Client: A phenylalanine, with a second right beside it, stands out among the arginines at this site on RNA pyrophosphohydrolase from Thioalkalivibrio sulfidiphilus.

The target sequence is: MIDCDGYRPNVGIILSNQERRLFWAKRIGQQAWQFPQGGIRRDESPLDAMYRELAEETGLGPEHVEVIGKTRDWLRYRLPKHLIRRHSNPVCIGQKQIWFMLRLVGDETCVRLDSVQPAEFDSWRWVDYWRPMREVVFFKRHVYRRALRELAPLLFPEGMPGQQRQPRTRSGA

The starting minibinder, 79 residues long, is: SLRELLKAGQKASLKAVEDIYQNTMDEMDLIIDAYAGRGDHASAKAVERLEDKFEDFMQDIIDDVLEGFEEMIDEVDRL

This is the structural model for those sequences.
């Protein structure tokens, strides 16, 4: 379901473990890592879509996670022009996303990437909080940056640890 | 071949632009954090707005690099 501006409504899932590391998954058959995400159906709330996508992509149910918050407004990214299907009706030019921050409260051995077919992911790992922003495909990076910055206080109420990567430029005088 | 040269140029150009994007965004984040740490939230928010403009600008550049090289490659494929 594409809105009047050409954006498909979507949810994203940022799942943290007890060490405050994030679930990071590799798309099946590709060298492309991302957070779980998926489209919101016509008669579906963002929260219901989030739980459906969680179950489909990771095998986890509501009993395995605690929702600790979500982003306040839609975060939009545009597709690169060459990925836009110009002959679709309506044309999808990008996605708009609400991001949910979850805490794993169940056992991580309950993760199943093959709960439905076709599977979205073929492997997963825990990563440091800021790593996804640097590894995700370029056109999603600003959305990831905004989501991770907005949601960080929910996971780090005492204040953020320093980012994993330091700037490469030397200090100026 | 000419086709291979253009594809290599496209890949190198995209890598360079993506590196500039990432490094500049990282530096802007440090500036935002510095303003916020001093309690200057108005300046921090102003830099956040500049980040948004920079993101839009850089995405347009990346699209132009892709489209420009693809048009040249298409021309070569028609020879």
């Amino acid at each position: 379901m594409i809105d009047c501006d050409g954006y498909r409504p979507n949810v994203g899932i940022i799942l943290s473990n007890q060490e405050r590391r994030l679930f990071w998954a590799k798309r099946i058959g590709q060298q492309a890592w991302q957070f779980p995400q998926g489209g919101i159906r016509r008669d579906e709330s963002p929260l219901d879509a989030m739980y459906r996508e969680l179950a489909e992509e990771t095998g986890l149910g509501p009993e395995h996670v605690e929702v600790i918050g979500k982003t306040r407004d839609w975060l939009r990214y545009r597709l690169p022009k060459h990925l836009i299907r110009r002959h679709s009706n309506p044309v999808c030019i990008g996605q708009k996303q609400i991001w949910f921050m979850l805490r794993l409260v169940g056992d991580e051995t309950c993760v199943r990437l093959d709960s439905v077919q076709p599977a979205e992911f073929d492997s997963w790992r825990w990563v440091d909080y800021w790593r996804p922003m640097r590894e995700v495909v370029f056109f999603k990076r600003h959305v990831y940056r905004r989501a991770l910055r907005e949601l960080a206080p929910l996971l780090f109420p005492e204040g953020m640890p320093g980012q994993q990567r330091q700037p490469r430029t030397r200090s100026g005088a | 071949s000419l086709r291979e040269l253009l594809k290599a140029g496209q890949k190198a150009s995209l890598k360079a632009v993506e590196d500039i994007y990432q490094n500049t965004m990282d530096e802007m984040d440090l500036i935002i954090d510095a303003y916020a740490g001093r309690g200057d939230h108005a300046s921090a928010k102003a830099v956040e707005r500049l980040e948004d403009k920079f993101e839009d600008f850089m995405q347009d550049i990346i699209d132009d690099v892709l489209e420009g090289f693809e048009e040249m490659i298409d021309e070569v494929d028609r020879l």

Consultant: Every structure and binding effect here is computed, coming from a model's assessment of the predicted interface rather than from measurement. Each round makes one swap in the best design so far and is compared with that design.

Client: Should Q22R, in the binder's first helix, go into affinity maturation?

Consultant: No; it seems to undermine predicted binding. Neither the start nor this variant has a reliable placement on the target, so contacts cannot explain why.

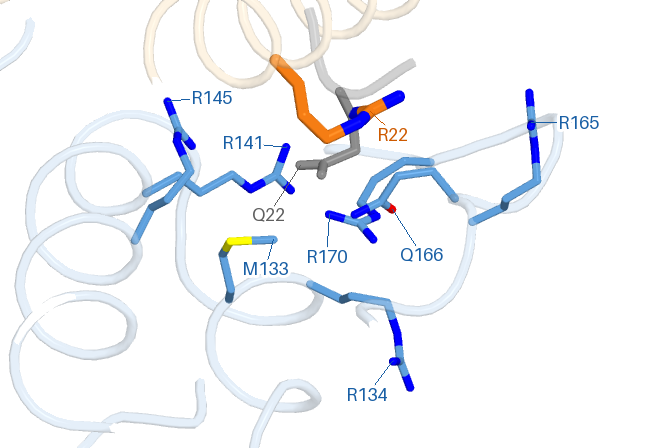
Q22R near target R134, R141 and R145, with the old side chain gray, the new one orange and target residues blue. Here and below, any dashes link polar atoms that lie close in one sampled model; the discussion ignores those that don't recur across predictions.

Client: How does D33L, further along that helix, look for binding?

Consultant: Unremarkable, with predicted binding about the same. Trading an acid for a hydrophobic side chain leaves the docking uncertain, and we keep the start.

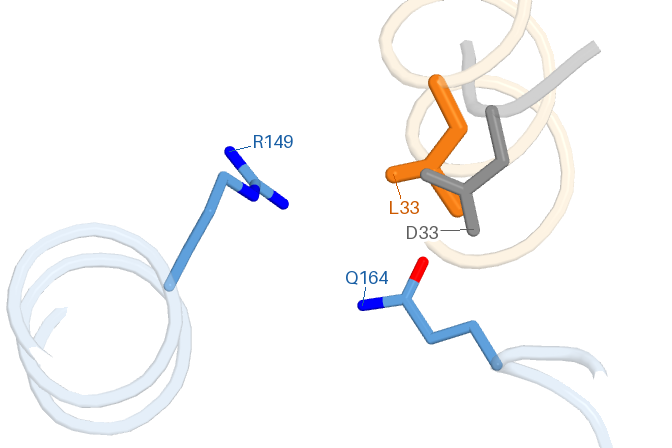
D33L with target R149 and Q164.

Client: Could you help me understand how D29E, also in helix 1, affects recognition?

Consultant: Predicted recognition suffers. Glutamate keeps the charge and adds one carbon of reach, but there is no dependable interface to interpret.

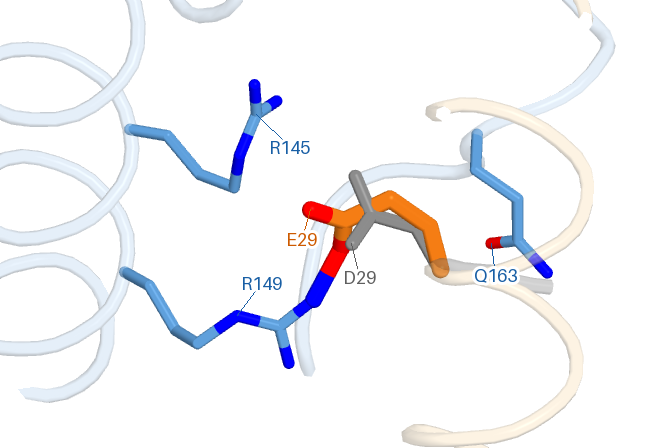
D29E with target R145, R149 and Q163.

Client: Can I order E18W without worrying about losing binding?

Consultant: No, binding is predicted to drop. A bulky aromatic replaces an acid in helix 1, and the binder's position remains unresolved.

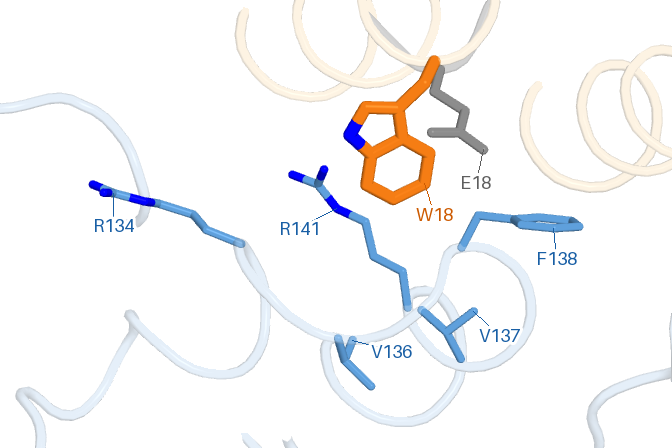
E18W near target R134, F138 and R141.

Client: Should Q22S be carried forward?

Consultant: No; it appears to weaken modelled binding. Serine is a shorter polar side chain for this helix 1 position, and the docking stays doubtful.

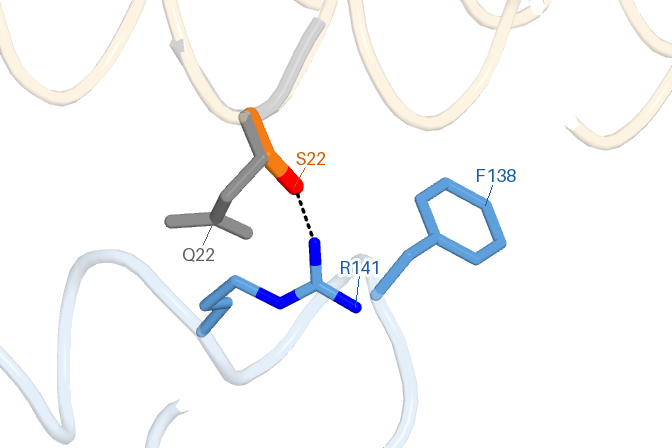
Q22S near target F138 and R141, with the old binder overlaid on the new pose.

Client: How does Q22Y look at the same spot?

Consultant: Poor; computed binding deteriorates. Basic, small and aromatic replacements all trail glutamine, with no trustworthy contacts to suggest a cause.

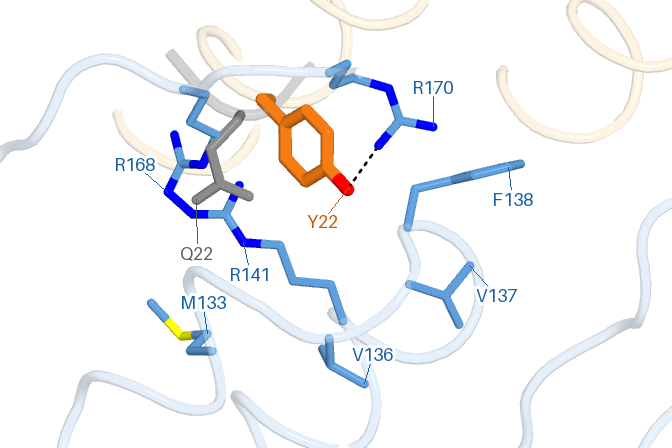
Q22Y near target M133, F138 and R141.

Client: What does D52E, in the binder's second helix, do to recognition?

Consultant: Recognition is predicted to suffer. The acid only gets longer, but the complex is too uncertain to blame a particular contact.

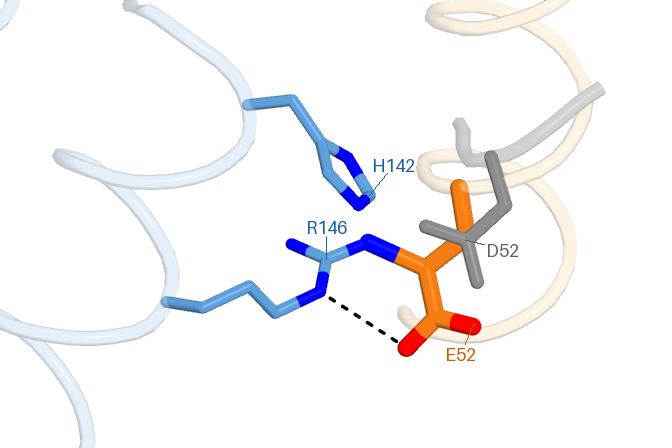
D52E with target H142 and R146.

Client: Is Q59T safe to order?

Consultant: No, expected binding falls. Threonine branches near the backbone and generally suits helices less than glutamine does. That might matter in helix 2, though the placement is still unreliable.

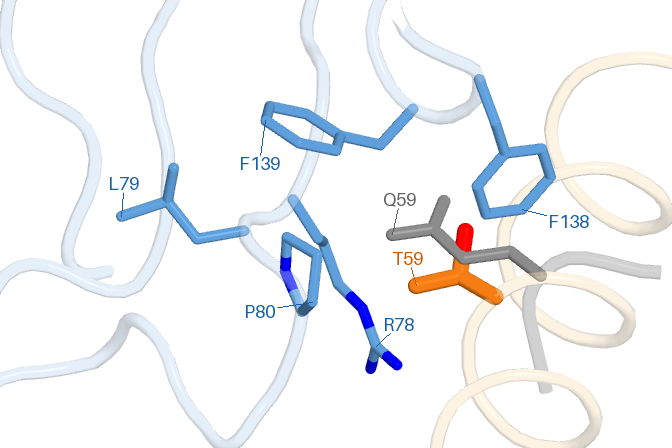
Q59T near target R78, F138 and F139.

Client: Does I32P belong in affinity maturation?

Consultant: No; it seems to hurt predicted binding. Proline lacks the backbone hydrogen-bond donor a helix uses, so it may disturb helix 1. There is no settled docking to inspect, and the start remains the best design so far.

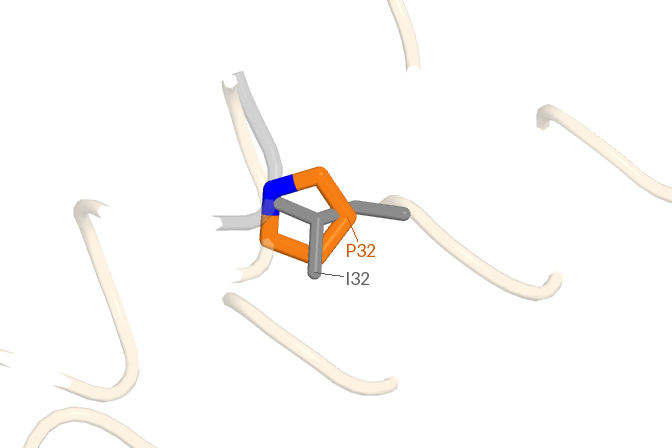
I32P with the old binder overlaid on the new pose and no target residue near enough to draw.

Client: How does E55F, in helix 2, look?

Consultant: Very promising: predicted binding improves greatly. With glutamate the binder has no clear placement, whereas its new F55 rests against target F138, F139 and H142. Those rings probably welcome another ring, which buries nonpolar surface without the cost of stripping water from a charge. E55F is carried forward.

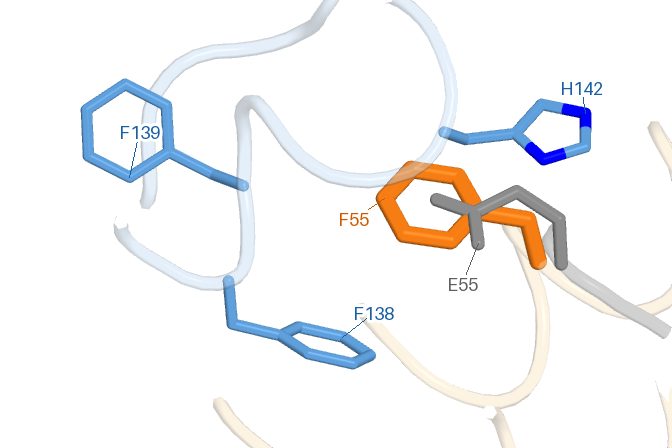
E55F with target F138, F139 and H142.

Client: How does adding D63Y affect recognition?

Consultant: Modelled recognition suffers badly. In helix 2, D63 lies against target K81 and hydrogen-bonds to its backbone. Tyrosine touches target P80 and H82 instead. Binder Y21 and M25 also lose their packing with target H142, and binder D29 its hydrogen bond to target Q163. The short acid may hold that target loop in a way that helps seat both helices.

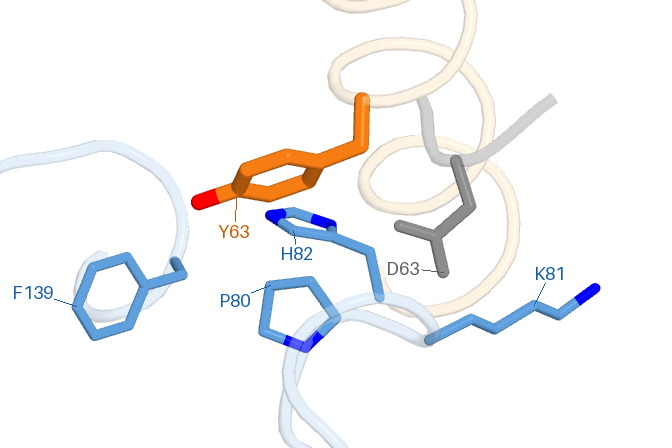
D63Y near target P80, K81 and H82.

Client: Can I order N23Q without losing binding?

Consultant: Yes, predicted binding holds steady. Neither amide makes lasting contact with the target from this helix 1 position. A close approach between two positive charges, binder K45 and target R72, disappears without evident benefit. The best design so far keeps N23.

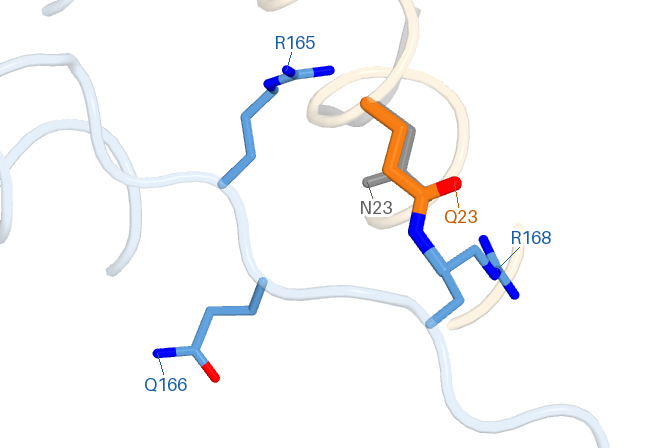
N23Q with target R165, Q166 and R168.

Client: Should Y21E, in helix 1, go forward?

Consultant: No; it seems to undermine predicted binding severely. Binder Y21 nestles against target F138, R141 and H142 and hydrogen-bonds to that histidine. Glutamate offers only a salt bridge to target R141. Binder F55 also loses target F138, and binder D29 its bond to target Q163. A complementary charge apparently cannot replace the ring's packing.

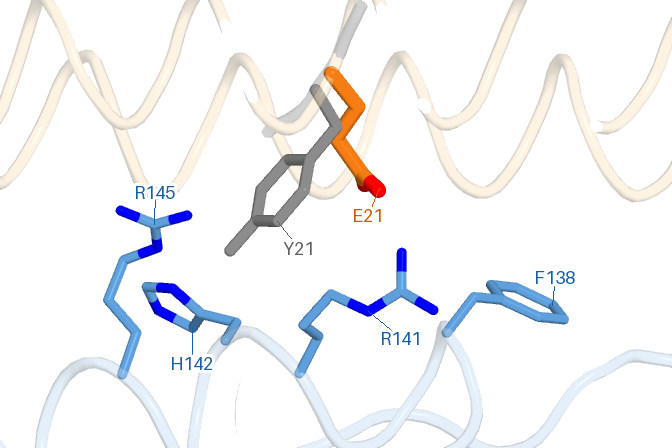
Y21E with target F138, R141, H142 and R145.

Client: How does E51F, in helix 2, look for binding?

Consultant: Very poor; computed binding deteriorates sharply. Binder E51 forms a salt bridge with target R146, while phenylalanine leans on target H142 and R145. Binder E48 takes up a bridge to that same R146, but binder E18 loses its bridge to target R141, and binder Y21 and M25 stop packing against target H142. The extra ring may be displacing its neighbours.

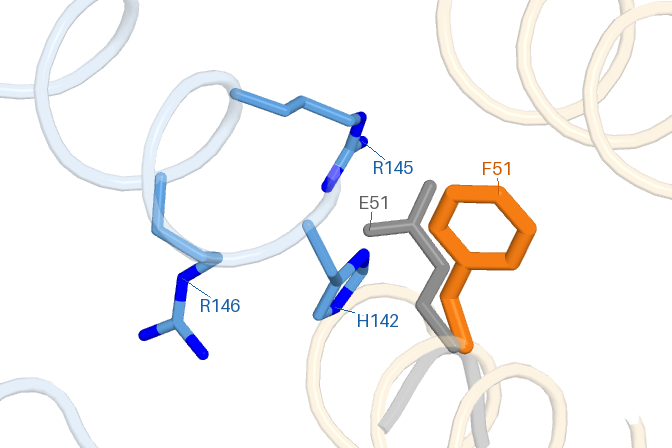
E51F with target H142, R145 and R146.

Client: Could you explain the effect of F55D on recognition?

Consultant: Predicted recognition declines. Aspartate in this helix 2 position still touches target H142 but gives up target F138 and F139. Binder Y21 loses its hold on the histidine, and binder M58 its contact with target F138. Both acids tried here trail phenylalanine, suggesting that this patch wants nonpolar surface.

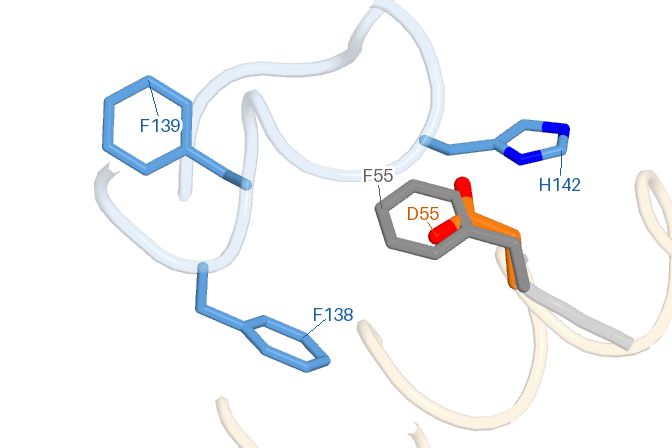
F55D with target F138, F139 and H142.

Client: Could I order N23S without risking binding?

Consultant: Yes, binding is expected to stay level. Serine, like asparagine, makes no persistent target contact. Binder K45 again parts from target R72 with no clear gain, so the best design so far still carries E55F alone.

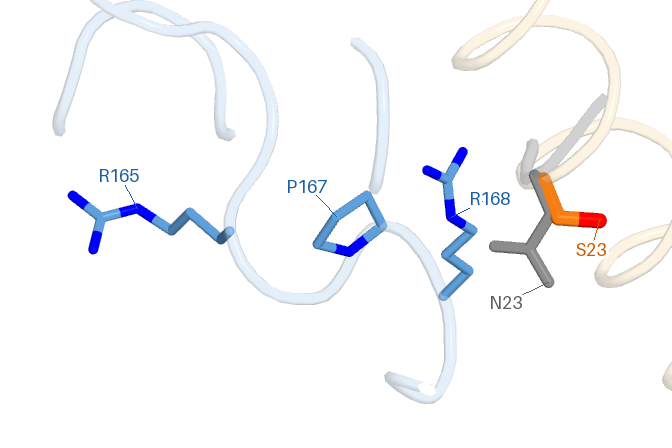
N23S with target R165, P167 and R168.

Client: Should M25A, in helix 1, go into affinity maturation?

Consultant: Yes; it seems to boost predicted binding. Methionine touches target H142 and R145, and alanine touches only the arginine. However, binder Y21 gains a hydrogen bond to target R145, and binder E51 now sits against target H142. The smaller side chain plausibly gives its neighbours room. M25A joins E55F.

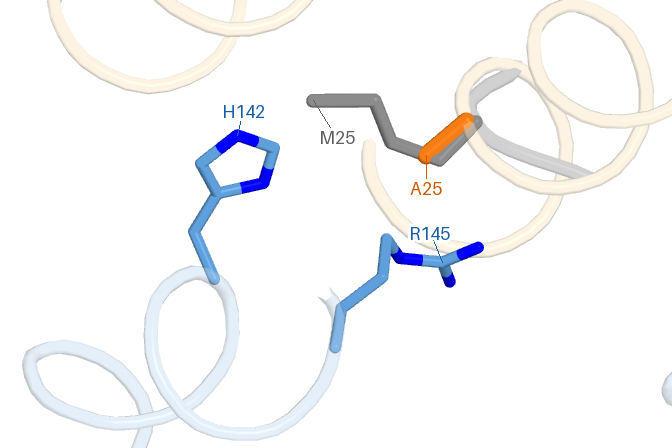
M25A with target H142 and R145.

Client: And how does A25Q look?

Consultant: Very poor; modelled binding falls steeply. Glutamine meets target R145 as alanine does, but binder Y21 and E51 both lose their packing against target H142. With methionine and glutamine both behind alanine, space here seems limited.

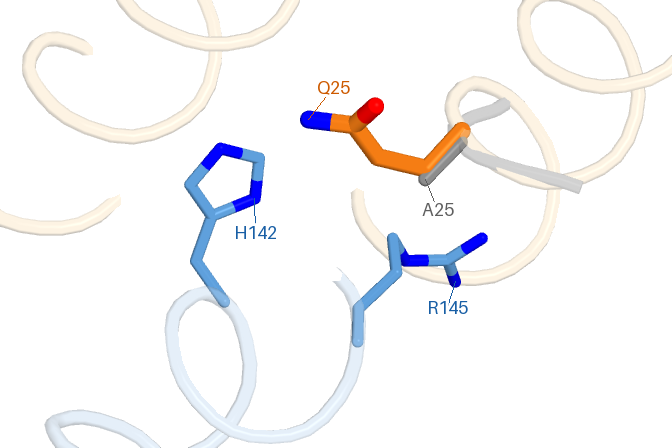
A25Q with target H142 and R145.

Client: Which design ranks highest overall?

Consultant: The one with M25A and E55F, which has a confidently modelled interface and is predicted to bind far better than the start.

Its sequence is: SLRELLKAGQKASLKAVEDIYQNTADEMDLIIDAYAGRGDHASAKAVERLEDKFFDFMQDIIDDVLEGFEEMIDEVDRL

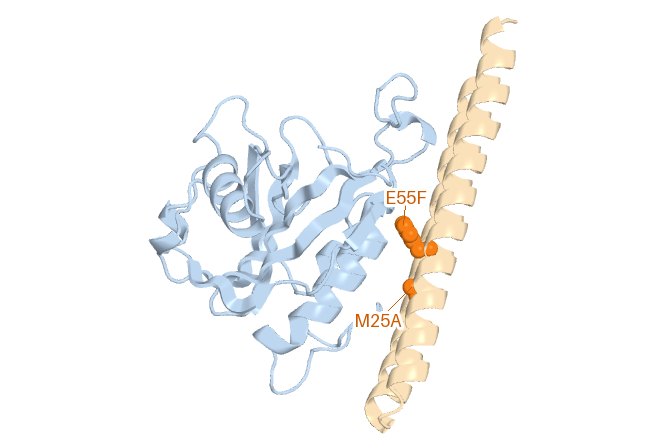
The final complex, with the target pale blue, the binder pale orange and the M25A and E55F side chains as orange spheres.

Client: So what does this target want from a binder?

Consultant: The predictions favor an aromatic centre surrounded by acids. Binder F55 covers target F138, F139 and H142, while binder Y21 adds a second ring and hydrogen bonds to target H142 and R145. Binder M58 and I62 add hydrophobic contact with target F138, and binder Q59 meets target F139 and the backbone of target R78. Binder position 25 does best small, whereas position 23 tolerates both polar replacements tried.

Around that centre, binder acids pair with the target's basic residues: E18 with R141, D26 with R134 and R145, D29 with R145 and R149, D33 with R149, E51 and D52 with R146, D56 and D60 with R78, and E67 with K81. Binder D63 holds the backbone of target K81. Most of these pairs are not tested individually in a well-placed design, so their separate worth is uncertain.

The predictions argue against acids at binder positions 21 and 55, aromatic rings in place of the acids at 51 and 63, and long side chains at 25. They also favor keeping binder Y21 packed against target H142, a contact lost in every unfavorable swap once the binder has a clear placement.